# Tuning an antibody against a histidine-containing protein, side chain by side chain

The target, a histidine-containing protein annotated as a transferase (possibly a single domain of it): MKIFRKCDNMIMINLDCLETASKLVSMCEKYKDQMDMDVIYGRYVIDACSILAVTSLVGNIVKIQANCNDNSSLQSLKNDIISIGGWVPIQFKKE

The starting antibody Fv, with its heavy and light chains: VH: QVQLKESGPGLVAPSQSLSITCTVSGFSLTDKDINWVRQPPGKGLEWLGMISSSGSTTYNSALKSRLSISKDNSKSQVFLKMNSLHTDDTARYYCARSEDQFLLYWGQGTTLTVSS VL: DIQMTQSPASLSASVGETVTITCRASGNTSYYVAWYQQKQGKSPQLLVYYITSLLDGVPSRFSGSGSGTQYSLKINSLQPEDFGSYYCQHSDNYRITFGGGTKLEIK

Predicted structure:
């Protein structure tokens, strides 16, 4: 059954070091009560608030996906993640 | 394949109401946001508003009092309603699907003329 | 809401020339800046998003740049198919604002 909420936004970030990973987790923790946030790497889908899981992905480019109905909170999360550094713009593909 | 197509009345008298329908195919309205944009003849683009995948709406602040956007997910239709029309509302009206607030897919547009 | 002041309003150039179109925002913007091309009688088409990212299929002679309040679209080695109108876009919190547009005519 498909989720009917608009929250399928993705931001890509290069987790180049532990500091970047730690900053990502800290930023996602701010939004824990407002939305679900996952880090996606290949087949791995992990909780963006899990410091141990996120740091295990250091050295890789990962996607962050958030699920919420509040556009303001979603935009705020996106801006915060971009401010960490290492942001990688998603390449849109025409369907 | 993703497609959007606008249909509307073509000609409407001043002070009356406009209703334009955007019919989409190739995707579900529960997954994507739909925006409305208009363009008066020979002039630029003006964003009117959007309806999100969840059904929440946001409007151009200058036009908010006259605009209403709604949708029927099961019919794959998005509706633009505008009240109290003036001749200045004469324009080509587009619906467009956004990807992260960028308008990637556009309909062909439908022309509205407001004239007595 | 942030206003986008686009310049020039019209521009005439020859094939092979390089042209630059600019947009100035009334306040600081984020990466949510885009450029659209609209050929005569057609719907607008996205060219550039996230300030600098080219949509797949857009020729590499197009490039976007900018930060803060100043943004530019550059077209190198202008081709006959490039004439038409160009619009910058800013969005903030899912609200979209377009620049006033630039009509590019080929001599």
């Amino acid at each position: 059954m498909k989720i009917f909420r608009k929250c399928d936004n993705m931001i890509m970030i290069n987790l180049d070091c532990l500091e970047t990973a730690s900053k990502l987790v800290s930023m996602c923790e701010k939004y824990k009560d407002q939305m679900d946030m996952d880090v996606i790497y290949g087949r791995y889908v992990i909780d963006a608030c899990s410091i141990l899981a996120v740091t295990s992905l250091v050295g890789n480019i990962v996607k962050i996906q958030a699920n919420c109905n509040d556009n303001s909170s979603l935009q705020s999360l996106k801006n915060d993640i971009i401010s960490i550094g290492g942001w990688v713009p998603i390449q849109f593909k025409k369907e | 394949q993703v497609q959007l197509k606008e249909s509307g009345p073509g000609l409407v008298a001043p002070s009356q109401s406009l209703s334009i329908t955007c019919t989409v195919s190739g995707f579900s309205l529960t997954d994507k946001d739909i925006n409305w944009v208009r363009q008066p003849p020979g002039k630029g683009l003006e964003w009117l508003g959007m309806i999100s995948s969840s059904g929440s709406t946001t409007y151009n602040s200058a036009l908010k009092s006259r605009l209403s956007i709604s949708k029927d997910n099961s019919k794959s239709q998005v509706f633009l309603k505008m009240n109290s029309l003036h001749t200045d509302d004469t324009a080509r009206y587009y619906c467009a699907r956004s990807e992260d607030q960028f308008l990637l897919y556009w309909g062909q547009g439908t022309t509205l003329t407001v004239s007595s | 809401d942030i206003q986008m002041t686009q310049s020039p309003a019209s521009l005439s150039a020859s094939v092979g020339e390089t042209v630059t179109i600019t947009c100035r925002a009334s306040g600081n913007t984020s990466y949510y800046v885009a450029w659209y091309q609209q050929k005569q009688g057609k719907s607008p088409q996205l060219l550039v998003y996230y300030i600098t990212s080219l949509l797949d299929g857009v020729p590499s002679r197009f490039s976007g740049s900018g930060s803060g309040t100043q943004y530019s679209l550059k077209i190198n080695s202008l081709q006959p198919e490039d004439f038409g109108s160009y619009y910058c876009q800013h969005s903030d919190n899912y609200r979209i604002t377009f620049g006033g547009g630039t009509k590019l005519e080929i001599k």

The site combined a helical stretch of the target, from Asn71 to Ile82, with loops near both ends of its chain. One loop carried Arg5 and Asp8, while the tail presented Trp87, Pro89 and Phe92 before ending in Lys93, Lys94 and Glu95. Numbering runs sequentially along each chain, not by an antibody scheme.

Every structure and binding change here was computed by a model, and none was measured. Each mutant was built on, and compared with, the working design, meaning the best so far.

## 1. Heavy-chain Q101S

Heavy-chain Gln101, in CDR-H3, hydrogen-bonded to Gln75 on the target's helix. Shortening it to serine was predicted to be severely damaging, and the model could not place the antibody reliably. Serine is also polar, but probably lacked the reach to make that bond.

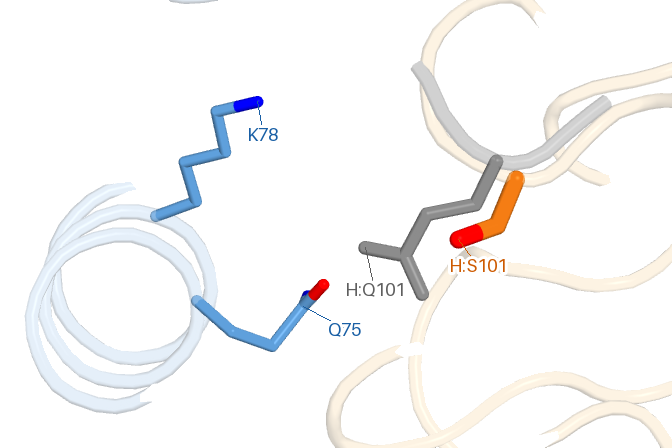
Heavy-chain Q101S near target Gln75 and Lys78, with the old side chain gray, the new one orange and target residues blue. Only one of the repeated predictions is pictured each time, with dashes for its possible hydrogen bonds; only those that persist from model to model count as bonds in the text.

## 2. Light-chain Y49L

Light-chain Tyr49, a framework residue, lay against target Phe92 and hydrogen-bonded to Gln91 and the backbone of Ile90 and Phe92. The leucine mutant was a far poorer predicted binder, with no dependable binding arrangement. Leucine keeps hydrophobic bulk but has neither a flat ring nor a hydroxyl, and both may have mattered.

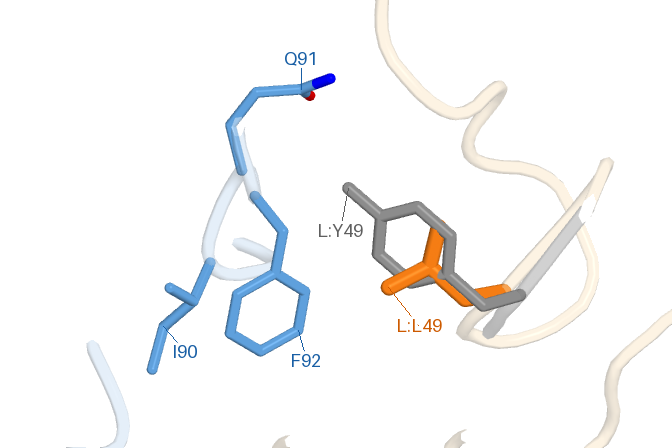
Light-chain Y49L beside target Ile90, Gln91 and Phe92.

## 3. Light-chain N93Q + Y94D

In CDR-L3, light-chain Asn93 touched target Ser72 and bonded to its backbone, while Tyr94 rested on target Asn71 and bonded to Asn9 and Lys78. The predicted effect of changing both was negative.

Light-chain Gln93 bonded to target Ser72 and Gln75, and light-chain Asp94 to target Asn71, but the links to Asn9 and Lys78 disappeared. Losing the tyrosine's reach may have outweighed the new bonds, though the two changes were not separated.

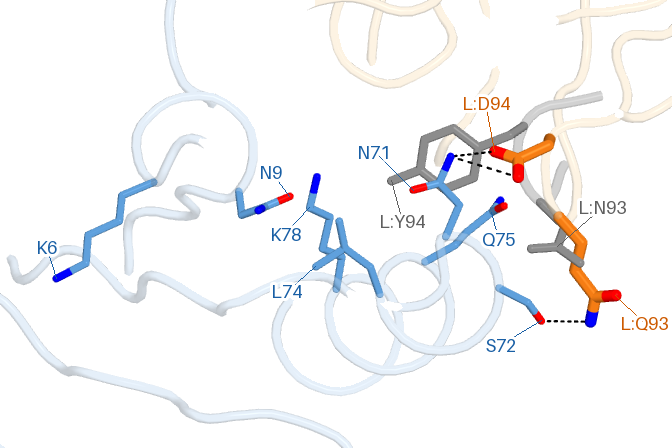
Light-chain N93Q + Y94D with target Asn9, Asn71, Ser72, Gln75 and Lys78.

## 4. Heavy-chain T30S

Heavy-chain Thr30, in CDR-H1, only grazed target Phe4. Serine was predicted to be neutral, and the working design stayed as it was. The new residue brushed target Lys6, and small contacts with Arg5 appeared elsewhere. At this edge of the interface, threonine's methyl group apparently contributed little.

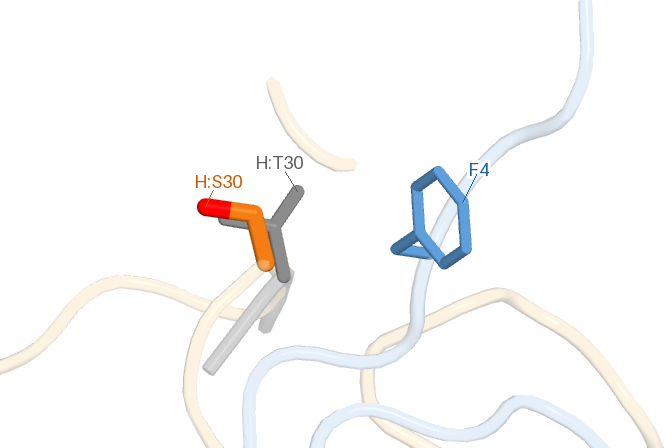
Heavy-chain T30S near target Phe4.

## 5. Light-chain Y50K

Light-chain Tyr50, in CDR-L2, covered target Trp87, Pro89 and Phe92. With lysine there, the antibody was much less likely to bind, by the model, which found no convincing complex. Aromatic and proline rings make good partners for a broad, flat side chain, and a slender, charged one probably could not cover them.

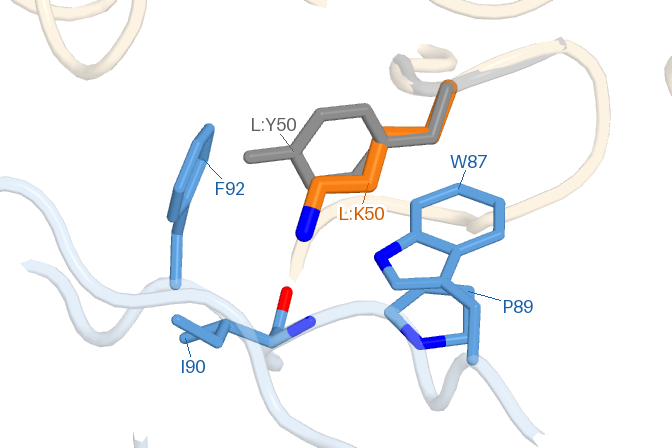
Light-chain Y50K, overlaid on the earlier design's pose, with target Trp87, Pro89 and Phe92.

## 6. Light-chain Y49H + Y94T

This mutant replaced both light-chain Tyr49, bonded to the target's Ile90–Phe92 segment, and light-chain Tyr94, which contacted target Asn9, Asn71 and Lys78. The pair was predicted to be strongly deleterious, and its placement was uncertain. Both replacements are polar but shorter than tyrosine, so either could have fallen short of the old partners.

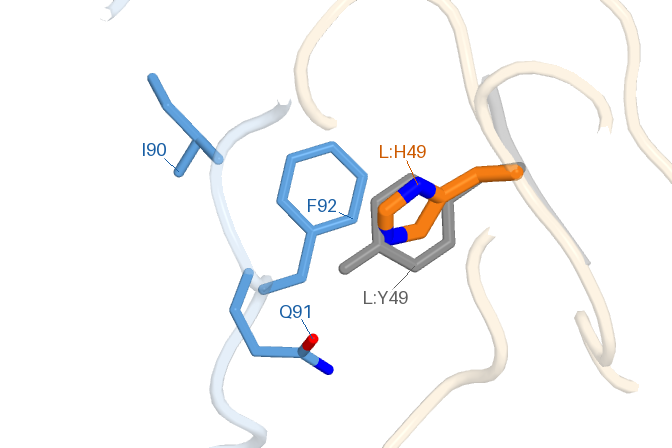
Light-chain Y49H, overlaid on the earlier design's pose, beside target Ile90, Gln91 and Phe92.

## 7. Light-chain Y49W

Here tryptophan alone replaced light-chain Tyr49, with its ring contact to target Phe92 and its hydrogen bonds along the tail. The predicted effect was sharply negative, again without a trustworthy structure. Aromatic character was evidently not enough. Together with leucine and histidine, this suggested a need for tyrosine's particular shape and hydroxyl position.

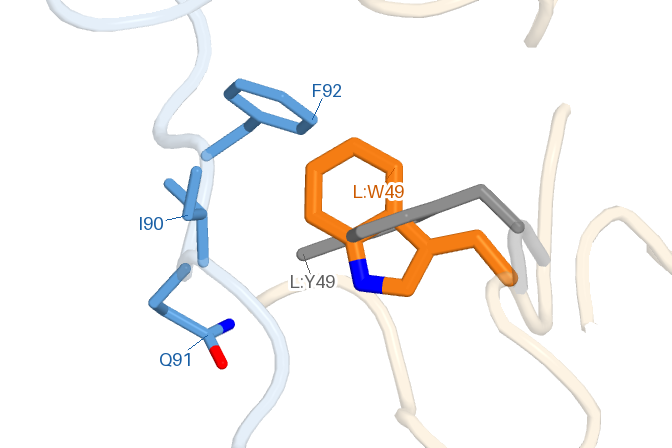
Light-chain Y49W beside target Ile90, Gln91 and Phe92.

## 8. Heavy-chain D33F + light-chain S30G

Neither heavy-chain Asp33 in CDR-H1 nor light-chain Ser30 in CDR-L1 had a consistent target contact. The double mutant was a poorer predicted binder.

Heavy-chain Phe33 only skimmed target Asp8, Asn9 and Asn71, and light-chain Gly30 made no steady contact. The contacts did not explain the decline, though a hydrophobic ring among polar residues or a more flexible loop might have contributed.

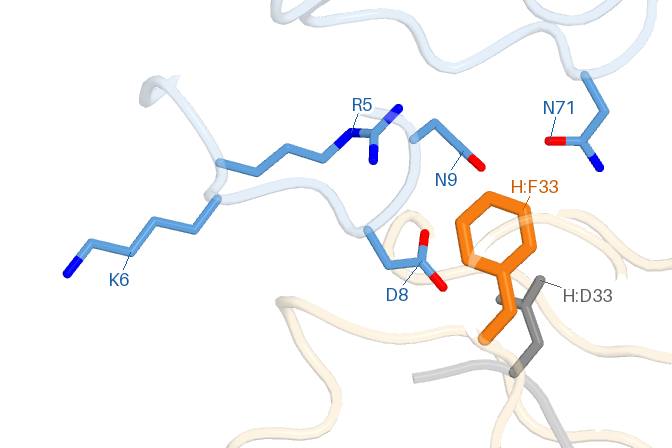
Heavy-chain D33F near target Arg5, Asp8, Asn9 and Asn71.

## 9. Heavy-chain D31Q + E99F

Heavy-chain Asp31 had no regular partner, while heavy-chain Glu99, in CDR-H3, leaned on target Phe92. Together the changes were predicted to be damaging.

Heavy-chain Gln31 just reached target Phe4, and heavy-chain Phe99 touched target Asp8 and Ile90 as well as Phe92. More contact thus brought no predicted gain. Crowding a charged aspartate with a nonpolar ring was one possible cost, but neither change was tried alone.

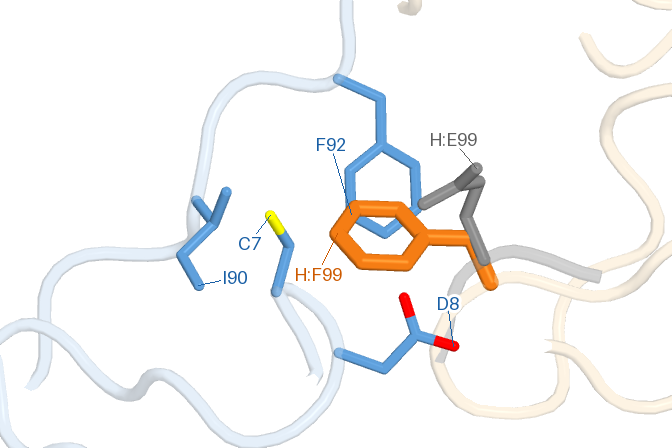
Heavy-chain E99F with target Asp8, Ile90 and Phe92.

## 10. Heavy-chain S53A + light-chain L55Y

Heavy-chain Ser53, in CDR-H2, lightly touched target Arg5, and light-chain Leu55, in CDR-L2, sat at the margin of target Gln91, Phe92 and Lys94. The pair was predicted to be tolerated, with no clear gain, and was not kept.

Heavy-chain Ala53 remained peripheral. Light-chain Tyr55 settled against target Phe92 and Lys94, while heavy-chain Leu104 shifted from the latter to the former. The new packing may largely have redistributed existing contact.

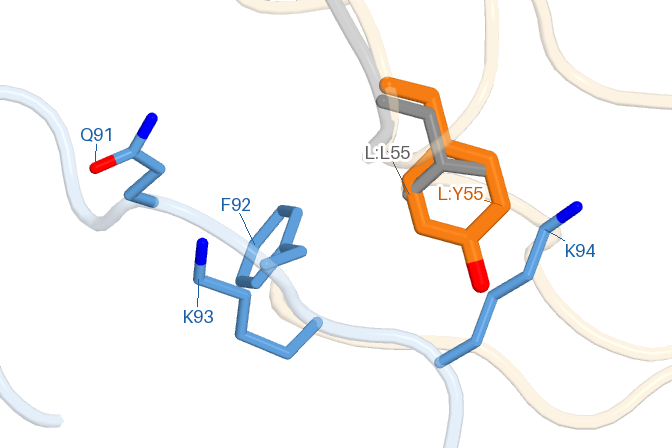
Light-chain L55Y with target Gln91, Phe92, Lys93 and Lys94.

## 11. Heavy-chain S56E

Heavy-chain Ser56, in CDR-H2, made only glancing contact with target Asn71. Glutamate was predicted to be advantageous and entered the working design.

The longer side chain lay along target Asn71 and hydrogen-bonded to its backbone, while light-chain Asn93 gained contacts with target Ser72 and Gln75. Better reach apparently outweighed the cost of bringing a negative charge near target Asp70.

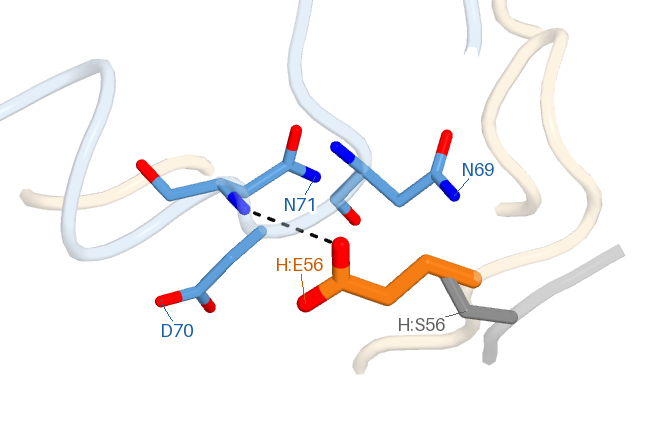
Heavy-chain S56E beside target Asn69, Asp70 and Asn71.

## 12. Light-chain L55I + N93L

Light-chain Leu55 grazed target Phe92 and Lys94, while light-chain Asn93 bonded to target Ser72 and touched Gln75. This mutant was less likely to bind, by the model.

Light-chain Ile55 met target Phe92, and Leu93 still touched the target's helix but had no side-chain group to bond with Ser72. Light-chain Tyr94 also lost its bond to target Lys78. The missing polar contacts were a plausible cause, although the isoleucine could have shared responsibility.

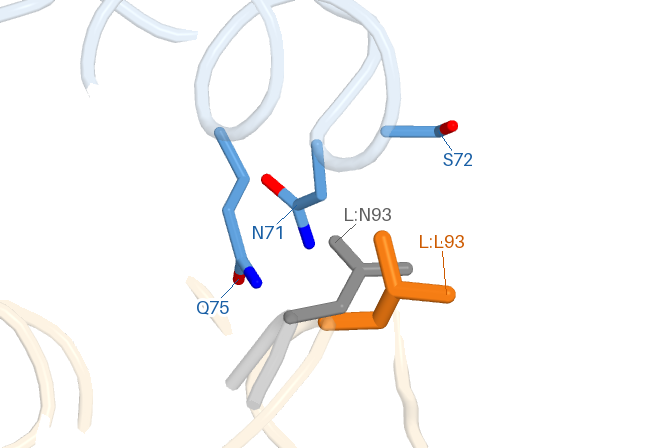
Light-chain N93L with target Asn71, Ser72 and Gln75.

## 13. Light-chain Y94L

Light-chain Tyr94 rested on target Asn71 and hydrogen-bonded to Lys78. Leucine was predicted to be deleterious.

It kept the Asn71 contact but not the bond, and neighboring light-chain Asn93 stopped nestling against target Ser72 and Gln75. New hydrogen bonds elsewhere did not compensate. The tyrosine may have both spanned this polar surface and helped position its own loop.

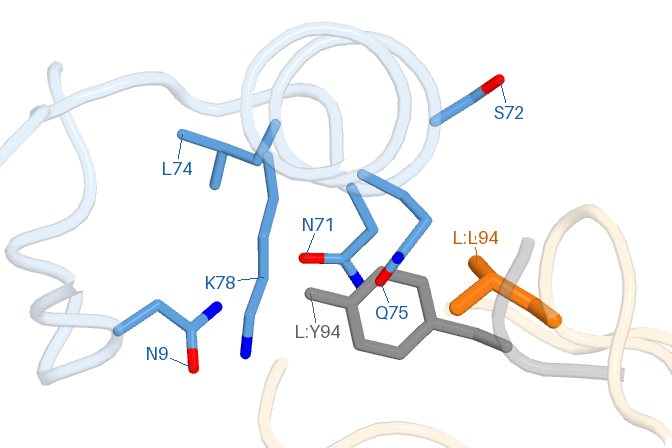
Light-chain Y94L with target Asn71, Ser72, Gln75 and Lys78.

## 14. Light-chain N93D + Y94N

Light-chain Asn93 and Tyr94 together engaged target Asn71, Ser72, Gln75 and Lys78. Replacing them with aspartate and asparagine gave a much poorer predicted binder.

Both new residues kept only faint contact with the helix, and the bonds to target Ser72 and Lys78 were gone. Polarity alone seemed insufficient, although the added charge and the lost ring could not be judged separately.

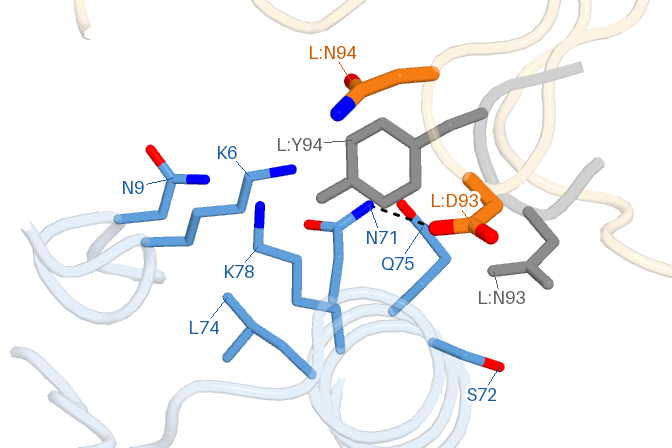
Light-chain N93D + Y94N with target Asn71, Ser72, Gln75 and Lys78.

## 15. Heavy-chain S54N + light-chain D56W

Heavy-chain Ser54, in CDR-H2, scarcely reached target Asn69, and light-chain Asp56, in CDR-L2, hydrogen-bonded to target Gln91. The predicted effect was positive, and both changes joined the working design.

Heavy-chain Asn54 touched target Arg5 and bonded to the backbone of Asn69. Light-chain Trp56 spread across target Phe92, Lys93 and Lys94, where its ring could suit both the phenyl group and the lysines' hydrocarbon stems. Either change may have driven the gain, which came despite light-chain Tyr49 and Tyr94 losing their bonds to target Gln91 and Lys78, respectively.

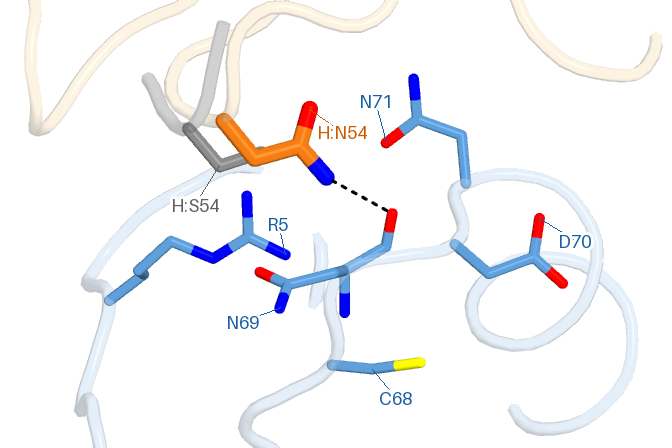
Heavy-chain S54N with target Arg5, Asn69, Asp70 and Asn71.

## 16. Heavy-chain F102H

Heavy-chain Phe102, in CDR-H3, sat against target Phe92. Histidine was predicted to be beneficial and was carried forward.

The smaller, more polar ring kept that contact. Farther away, heavy-chain Asn54 gained contact with target Ile3 and a bond to Asn71, and the backbone of heavy-chain Asp100 bonded to target Asp8. The local contact did not explain the improvement, which might have reflected a subtle reseating of the antibody.

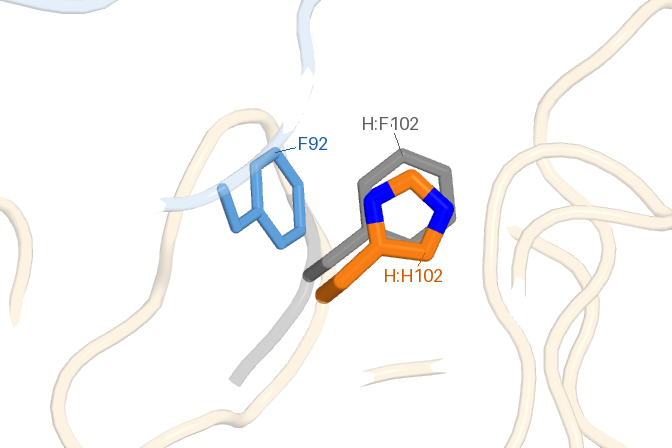
Heavy-chain F102H beside target Phe92.

## 17. Heavy-chain N54D

Heavy-chain Asn54 now touched target Ile3 and bonded to Asn71 and the backbone of Asn69. Aspartate, nearly identical in shape, was predicted to be highly damaging.

Only a slight touch on target Asn69 remained, and heavy-chain Ser52 and Asp100 lost their bonds to target Asn71 and Asp8, respectively. Aspartate lacks the amide's hydrogen-bond donor, which probably mattered, and its charge may have been unwelcome near target Asp70.

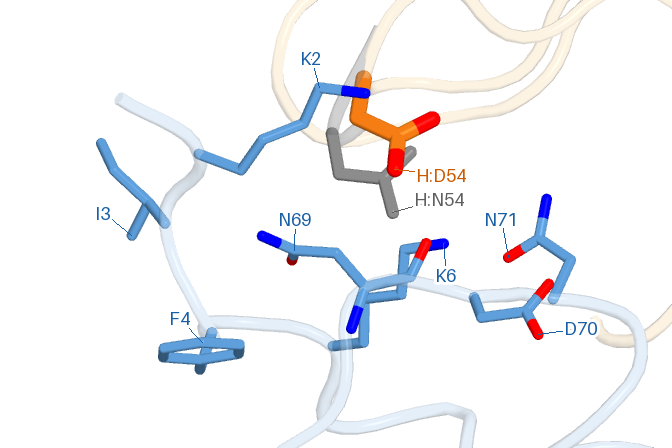
Heavy-chain N54D with target Ile3, Asn69, Asp70 and Asn71.

## 18. Heavy-chain D33T + light-chain Y50L

By this stage heavy-chain Asp33 formed a salt bridge with target Arg5, though close to Asp8, and light-chain Tyr50 covered target Trp87, Pro89 and Phe92. The mutant was far less likely to bind, by the model.

The antibody shifted position. Heavy-chain Thr33 had no stable partner, light-chain Leu50 retained only target Pro89, and heavy-chain Asn54 lost target Ile3 and Asn71. Removing either the salt bridge or the aromatic cover could have unsettled the complex.

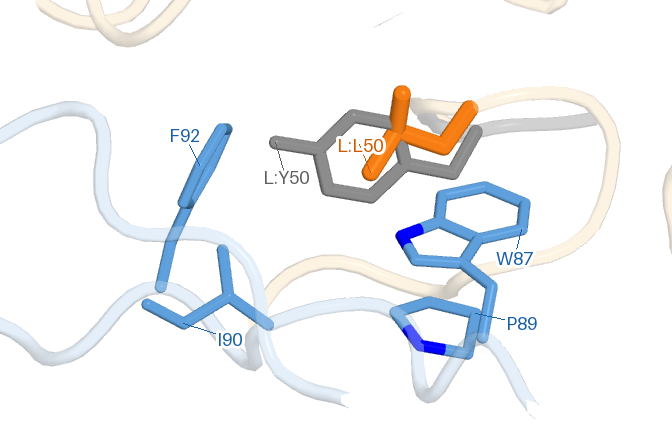
Light-chain Y50L with target Trp87, Pro89 and Phe92.

## The best design and what the target wants

The best design was mutant 16, carrying heavy-chain S54N + S56E + F102H and light-chain D56W. It was a far better predicted binder than the start, with a confidently modelled interface.

Its sequences: VH: QVQLKESGPGLVAPSQSLSITCTVSGFSLTDKDINWVRQPPGKGLEWLGMISSNGETTYNSALKSRLSISKDNSKSQVFLKMNSLHTDDTARYYCARSEDQHLLYWGQGTTLTVSS VL: DIQMTQSPASLSASVGETVTITCRASGNTSYYVAWYQQKQGKSPQLLVYYITSLLWGVPSRFSGSGSGTQYSLKINSLQPEDFGSYYCQHSDNYRITFGGGTKLEIK

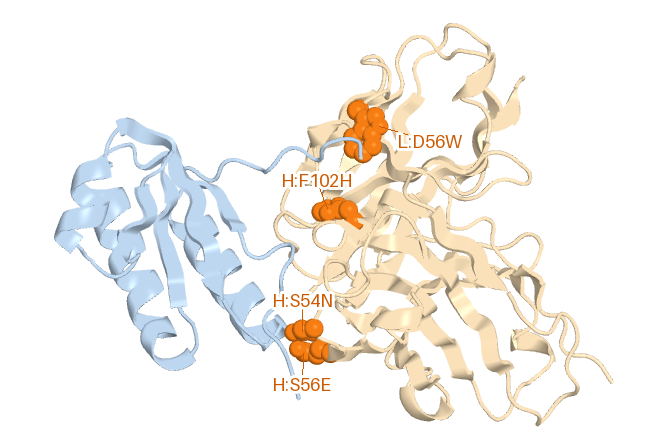
The whole final complex, with the target pale blue, the antibody pale orange and side chains that differ from the start as orange spheres.

On the target's tail, the predictions favored rings around Trp87, Pro89 and Phe92: tyrosine at light-chain 49 and 50, histidine at heavy-chain 102 and, with less direct evidence, tryptophan at light-chain 56.

From target Asn69 to Lys78, they favored hydrogen-bonding side chains with enough reach: heavy-chain Asn54, Glu56 and Gln101, and light-chain Asn93 and Tyr94. Salt bridges also joined heavy-chain Asp33 to target Arg5, heavy-chain Asp100 to target Lys78, and heavy-chain Lys32 and Arg97 to target Glu95, though none was tested in isolation.

The predictions argued against replacing the light-chain tyrosines at 49, 50 and 94, shortening heavy-chain Gln101, or trading the amide at heavy-chain 54 for an acid. Extra bulk alone was no guarantee of a predicted gain. The model favored keeping those anchors while extending marginal contacts with side chains suited to their neighbors.